# A nanobody on the sheet of a Flavobacterium HPF/RaiA protein

The surface covered by this nanobody was a stretch of β-sheet and its adjoining loops, with hydrophobic side chains lying among charged ones. It belonged to an HPF/RaiA family ribosome-associated protein from an unclassified Flavobacterium.

The target sequence: MEIITQFVRTNKNNTAQKLVTEKLELITKHFDWVIRANVIFKEDKVTYGKGKICEIILSCPGVLLFASADNESFEVAIAESIRDLEIQLHKRKSELQTF

The starting nanobody: DVQLVESGGGSVQAGGSLRLSCAASGRTSSVGVMAWFRQAPGKEREFVVAIIPSFGITSYADSVKGRFTISVDNAKDTVYLQMNSLKPEDTAVYYCAAGKIGDNSPSKYRYWGLGTQVTVSS

Structure prediction before any mutation:
Amino acid sequence: MEIITQFVRTNKNNTAQKLVTEKLELITKHFDWVIRANVIFKEDKVTYGKGKICEIILSCPGVLLFASADNESFEVAIAESIRDLEIQLHKRKSELQTF
Amino acid sequence: DVQLVESGGGSVQAGGSLRLSCAASGRTSSVGVMAWFRQAPGKEREFVVAIIPSFGITSYADSVKGRFTISVDNAKDTVYLQMNSLKPEDTAVYYCAAGKIGDNSPSKYRYWGLGTQVTVSS
């Protein structure tokens, strides 16, 4: 599976890139119909709260799956986005099955 | 927190056009999806369209494809819904919504506006 990662208005973070790649490969291992992942990391330093943002699109036959998360660290934002995508992957798998 | 304020609703004859606006304020970077839903009297909220601004990706309900167009002005954190070739069936309260997951279900959207009325007469 092709994984494309971008850092927008934040410094490149090799640890975050490695972690999201490992998690995406793991959760898509049983969904061989997933074609590509596009990941954007952003940082919002404006004010109150968290500000480490991870957005992920999975390209699948007939549909795109999307999740985003905003948290205190990229590691937590990745975990949240991955969890939301895992739920969507299971739902999509059921829709593709005829039985 | 994100606040959403709709505007642009009104009354129009069938075949006419309206343009809705949804201005977002607050921590707008905390949401990745903006959507429009609508609710006609006695019906459940119905998905109309969503946009993922970072990727420029849109998804339309079949009933509005080719007639409605969503766009975004990221500098103003504002989403627009251009509604053309309006039909009486399009009469509803239109709600702007924002969330973290792209989905047709209203339950997946955390932030909502108060809605704007659109009425299409025969």

Every structure and every verdict on binding that follows came from prediction, and none from an experiment. Residues are numbered sequentially along each chain, without an antibody numbering scheme. Each variant was built on the best design so far, the working design, and compared with it.

## CDR1 and the target's aspartates

We began with Arg27 to Pro and Ser29 to Gly in the nanobody's CDR1. The arginine had formed salt bridges with target Asp44 and Asp70, and the serine had hydrogen-bonded to Asp44. The predicted effect was negative, and the starting design stayed. No reliable binding mode emerged, perhaps because neither new side chain could offer the aspartates a charge or a hydrogen bond.

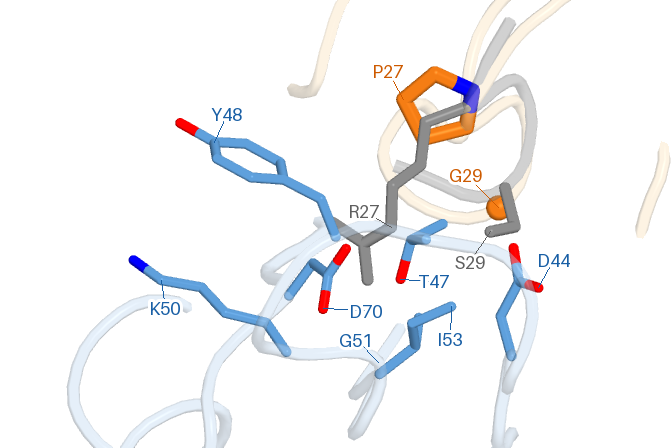
Arg27 to Pro and Ser29 to Gly near target Asp44 and Asp70, with old side chains gray, new ones orange and target residues blue. Dashes in these pictures mark polar contacts in a single prediction; some don't hold up in repeat predictions, and the text doesn't count them.

The same aspartate partners were then changed another way, Arg27 to Tyr and Ser29 to Arg. This was predicted to be damaging, and was dropped. Tyr27 hydrogen-bonded to Asp70, but the salt bridges were gone, and Arg29 lay against Asp44 close to the target's own Arg9. Lost charge pairing or repulsion between the arginines could have been responsible.

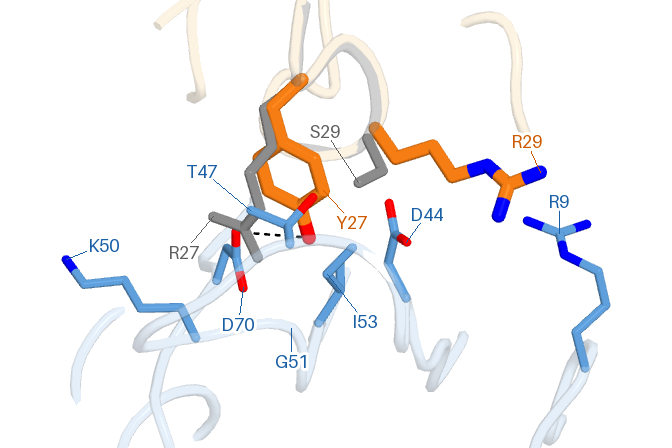
Arg27 to Tyr and Ser29 to Arg, with target Arg9, Asp44 and Asp70.

## CDR2 on the face of the sheet

In CDR2 we came to Phe55 to His. The phenylalanine had rested on target Asn38, Ile40, Ile57 and Phe66. The predicted effect was strongly negative, so Phe55 stayed. The variant could not be placed with confidence, and a smaller, more polar ring probably suited this largely hydrophobic patch poorly.

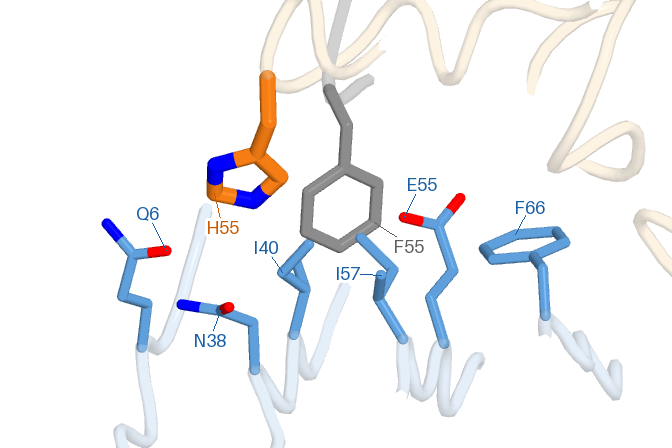
Phe55 to His, with target Asn38, Ile40, Ile57 and Phe66.

Phe55 to Ile altered the residue on that patch again, together with Gly32 to Ser in CDR1, where the glycine had only grazed target Glu55, Phe66 and Ser68. The pair was predicted to be very damaging and was set aside. Its placement was uncertain. A branched chain may have covered the patch less well than a flat ring, or the serine may have lacked room.

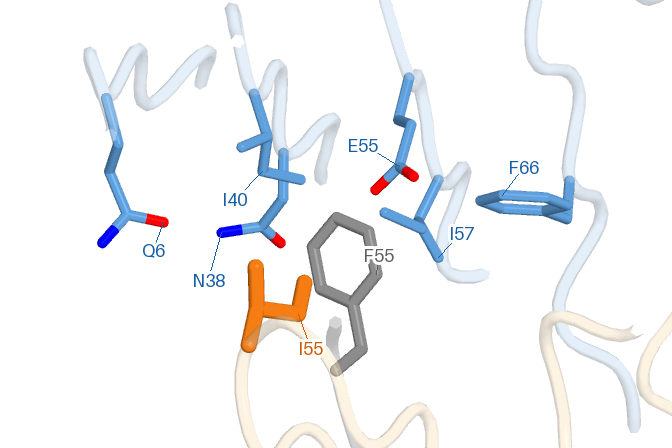
Phe55 to Ile, with target Asn38, Ile40, Ile57 and Phe66.

Next door, Ser54 to Trp replaced a small residue that hydrogen-bonded to target Lys42 and Glu55. Here the predicted effect was sharply negative, and the serine remained. No dependable complex was found. Plausibly, the indole could neither reproduce those bonds nor fit the loop as it then sat.

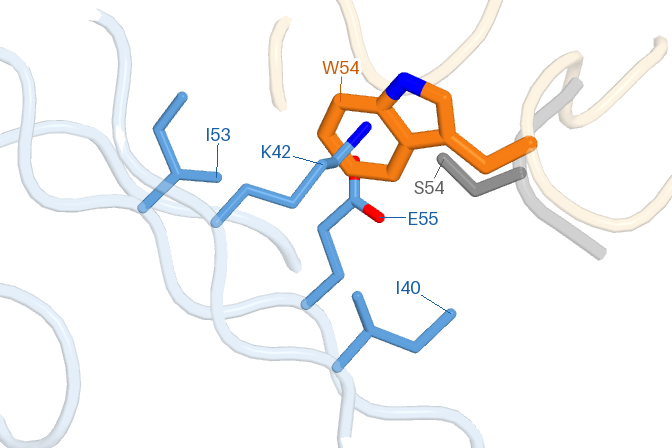
Ser54 to Trp, laid onto the earlier design's pose, with target Lys42 and Glu55.

Ser54 to Tyr put a different ring in place of the same partner of Lys42 and Glu55. It too was predicted to be highly damaging, and was not kept. The binding mode was again unresolved. Tyrosine carries its hydroxyl much farther from the backbone, so it probably could not stand in for serine in these surroundings.

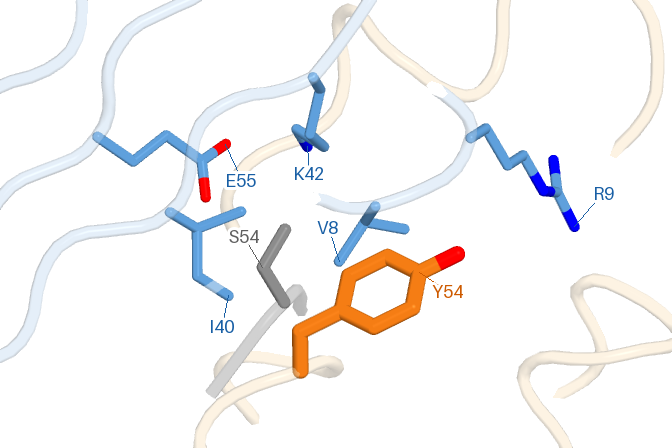
Ser54 to Tyr, with target Val8, Lys42 and Glu55.

## CDR3 beside Phe66 and Ser68

In CDR3, Gly102 to Trp added a side chain where the nanobody had only brushed target Phe66 and Gln88. The substitution was predicted to be advantageous, and the variant became the working design. The tryptophan lay against Phe66, likely burying aromatic surface that glycine had left open.

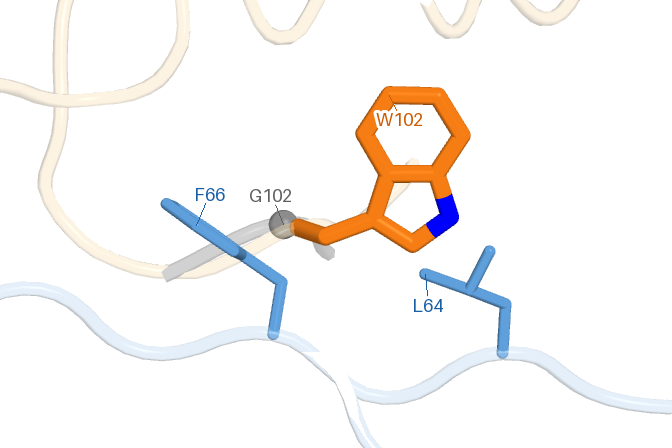
Gly102 to Trp, with target Leu64 and Phe66.

Then came Ser29 to Leu with Lys100 to Arg. The serine had hydrogen-bonded to target Asp44, and the lysine's backbone to target Ser68. The predicted effect was positive, and both were carried forward. Leu29 found no consistent partner, while Arg100 kept the backbone bonds, added a bond to the Ser68 backbone and formed salt bridges with target Glu80 and Asp84. Arginine's broad charged group may have suited that acidic pair, though neither substitution was tested alone.

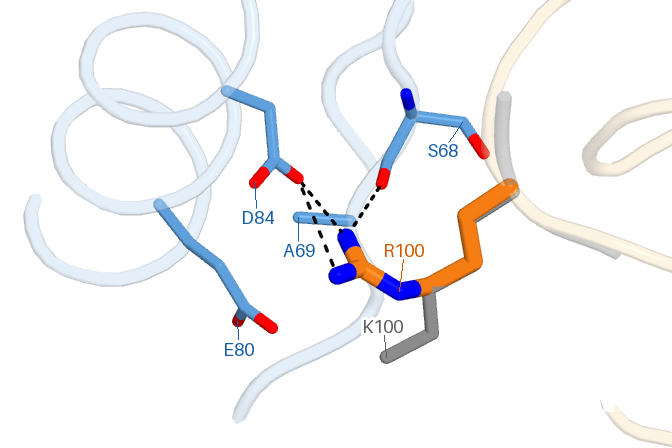
Lys100 to Arg, with target Ser68, Glu80 and Asp84.

## CDR2 and its neighboring loops

Ser54 to Tyr was tried on this new background, where the serine still bonded to target Lys42 and Glu55. A large negative effect was predicted, and the working design stood. The tyrosine only skimmed Arg9 and Lys42, and the nanobody's Arg100 lost a backbone bond to Ser68. The ring seemed to give up the serine's bonds without finding a seat of its own.

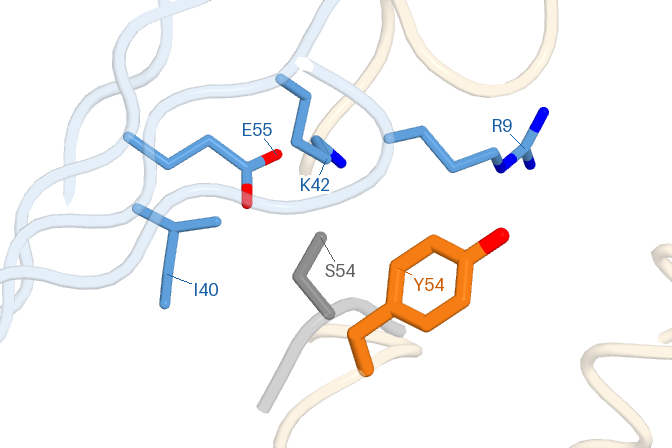
Ser54 to Tyr, with target Arg9, Lys42 and Glu55.

Ser54 to Leu changed that hydrogen-bonding residue alongside Gly26 to Met, at a CDR1 position in faint contact with target Val46 and Tyr48. Together they were predicted to be severely damaging, and neither was retained. The model gave no trustworthy arrangement. Leucine's side chain cannot bond to Lys42 or Glu55, but losing a flexible glycine may also have mattered.

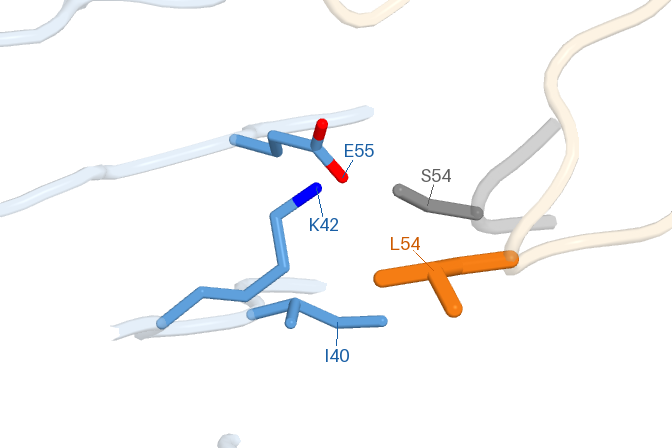
Ser54 to Leu, with target Ile40, Lys42 and Glu55.

Another variant combined Phe55 to Tyr with Trp102 to Gly. Both rings had touched target Phe66, and Phe55 also reached Asn38, Ile40 and Ile57. The predicted effect was heavily negative, so both stayed as they were. Tyr55 retained only Ile40 and Ile57, and Gly102 scarcely reached Phe66. Uncovering Phe66 was a likely cause, but with an earlier gain undone, the added hydroxyl's own cost was unclear.

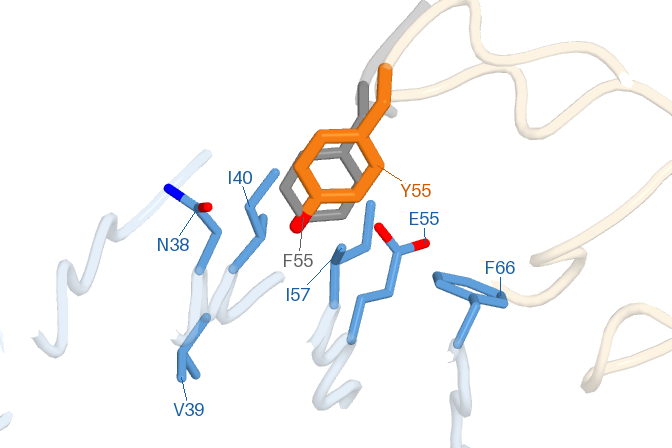
Phe55 to Tyr, with target Asn38, Ile40, Ile57 and Phe66.

Ile57 to Val trimmed the nanobody's CDR2 residue that leaned on target Leu64. It was predicted to be tolerated, with essentially no change, and the working design kept isoleucine. Valine still reached Leu64, suggesting that the extra carbon contributed little.

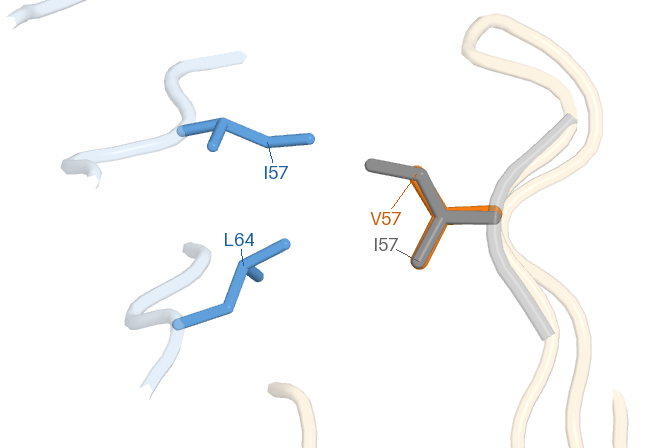
Nanobody Ile57 to Val, with target Ile57 and Leu64.

Ile57 to Asp changed the same neighbor of Leu64, along with Val31 to Asp in CDR1, where the valine had rested on target Ile53. This pair was predicted to be very damaging and was discarded. Both hydrophobic neighbors stayed in contact, and Asp31 formed a salt bridge with target Lys42, but it also sat near the acidic Asp44 and Glu55. Repulsion, and the cost of pressing charges against nonpolar side chains, probably outweighed the bridge.

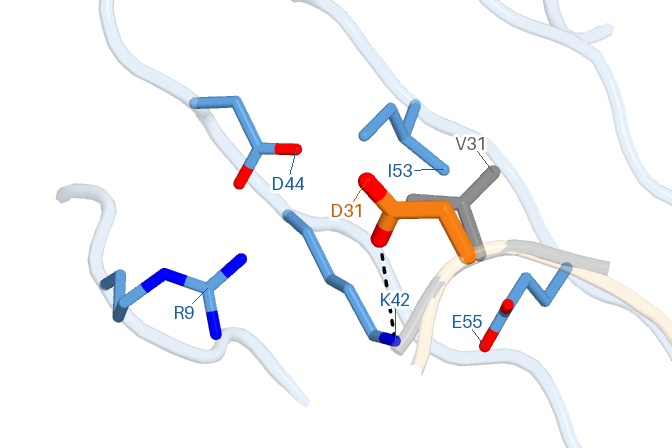
Val31 to Asp, with target Lys42, Asp44, Ile53 and Glu55.

We then had Ile52 to Leu with Ser54 to Tyr, both in CDR2. The isoleucine had touched target Phe66, and the serine had bonded to Lys42 and Glu55. The predicted effect was positive, and this became the working design. Leu52 reached target Ile57 as well as Phe66, and Tyr54 settled against Val8 and Lys42.

Contacts shifted elsewhere too. In CDR1, Leu29 now met target Arg9 and made a backbone bond to Lys42, and Ser30 bonded to Asp70. In CDR3, Arg100 lost its backbone bonds to Ser68, and Ile101 left Asp84. Tyr54 alone had fared badly on this same background, so Leu52 made the difference, perhaps by reseating the loop so that the ring could fit. Leu52 was never tried without the tyrosine.

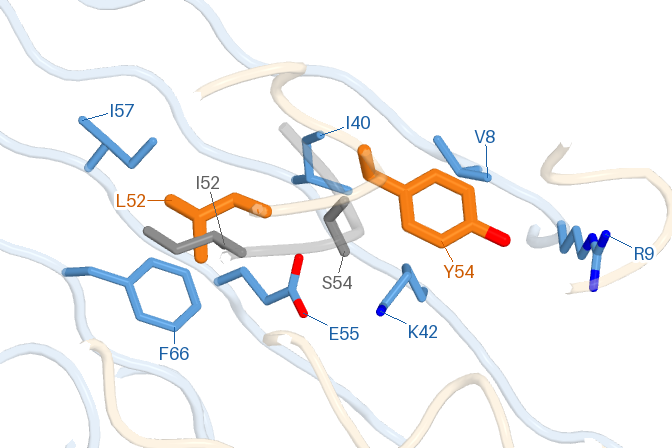
Ile52 to Leu and Ser54 to Tyr, with target Val8, Lys42, Ile57 and Phe66.

## The patch around Ile40 and Ile57

Phe55 to Asp replaced a ring that by now contacted target Asn38, Ile40, Glu55, Ile57 and Phe66. It was predicted to be deeply damaging, and the phenylalanine stayed. No credible complex resulted. A short carboxylate would leave the hydrophobic residues uncovered and could be repelled by Glu55.

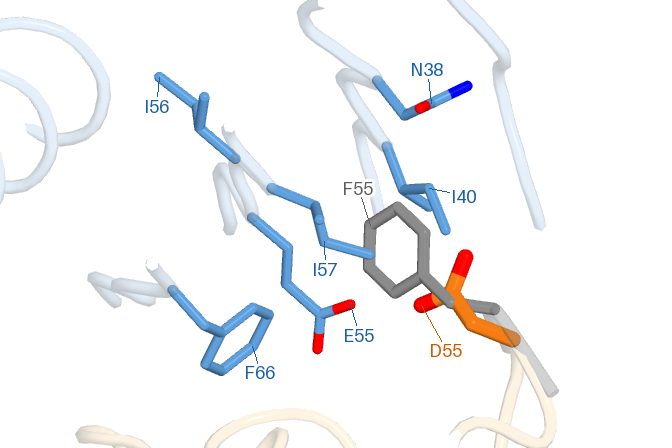
Phe55 to Asp, with target Ile40, Glu55, Ile57 and Phe66.

Phe55 to Ala removed the ring from that patch, paired with Leu29 to Tyr, where the leucine had lain against target Arg9, Lys42 and Asp44. The predicted effect was strongly negative, and the working design was unchanged. Tyr29 kept the backbone bond to Lys42, hydrogen-bonded to Asp44 and touched Ile53, but Ala55 reached only Asn38. The nanobody's Tyr54 picked up Ile40, while its Ser30 lost the bond to Asp70. The vacated patch was the likelier problem, although the two substitutions were not separated.

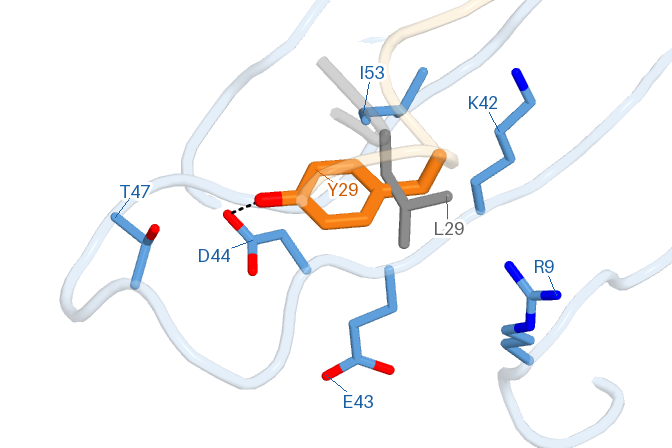
Leu29 to Tyr, with target Arg9, Lys42, Asp44 and Ile53.

Phe55 to Trp enlarged the ring on the patch, together with Val31 to Ile, where the valine now only grazed target Lys42 and Glu55. The combination was predicted to be highly damaging and was not adopted. Ile31 remained peripheral. Trp55 touched Asn38, Val39, Ile40 and Ile57 and hydrogen-bonded to Glu55, but missed Phe66. The nanobody's Arg100 regained a backbone bond to Ser68, while Arg27 lost its links to Asp44 and Thr47, and Ser30 its bond to Asp70. The added bulk may have shifted the nanobody, though these mixed changes did not clearly explain so large a loss.

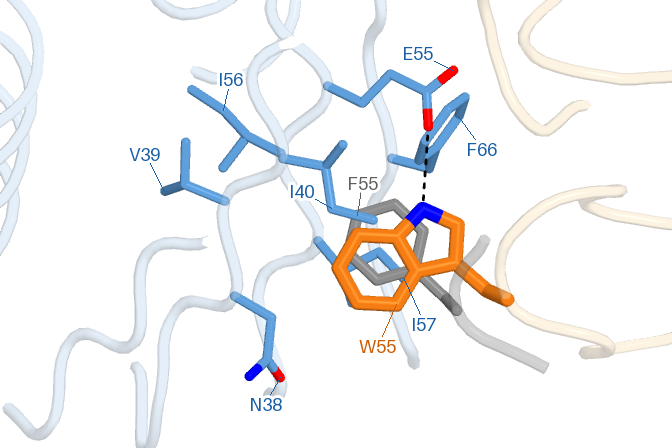
Phe55 to Trp, with target Asn38, Val39, Ile40, Glu55, Ile57 and Phe66.

## The whole interface

The best design overall carried Ser29 to Leu, Ile52 to Leu, Ser54 to Tyr, Lys100 to Arg and Gly102 to Trp. It was predicted to bind far better than the starting nanobody, with a confidently modelled interface.

Its sequence: DVQLVESGGGSVQAGGSLRLSCAASGRTLSVGVMAWFRQAPGKEREFVVAILPYFGITSYADSVKGRFTISVDNAKDTVYLQMNSLKPEDTAVYYCAAGRIWDNSPSKYRYWGLGTQVTVSS

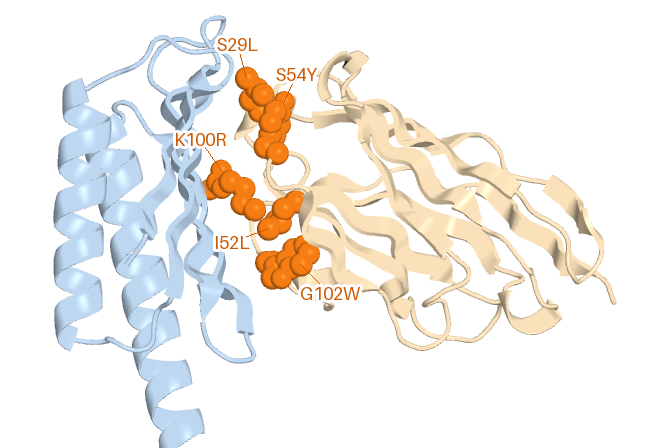
The final complex, with the target pale blue, the nanobody pale orange and side chains that differ from the start as orange spheres.

For this target, the predictions favored hydrophobic cover of the sheet around Ile40, Ile57 and Phe66. That meant phenylalanine at nanobody position 55, since every variant replacing it fared far worse, although only histidine and aspartate were tested alone. It also meant tryptophan at 102, joining the nanobody's Val33 and Leu52 around Phe66. At nanobody position 57, either isoleucine or valine served against target Leu64.

Nanobody position 54 depended on its neighbor. With Ile52, the predictions preferred a small hydrogen-bonding serine, and tyrosine was favored only together with Leu52. At the polar rim, they supported keeping the nanobody's Arg27 opposite target Asp44 and Asp70. Leu29 and Arg100 were favored as a pair, though the arginine's salt bridges did not persist in the final model.

The predictions argued against acidic side chains on the hydrophobic face or beside target Asp44 and Glu55, against moving CDR1's positive charge toward target Arg9, and against leaving target Phe66 uncovered.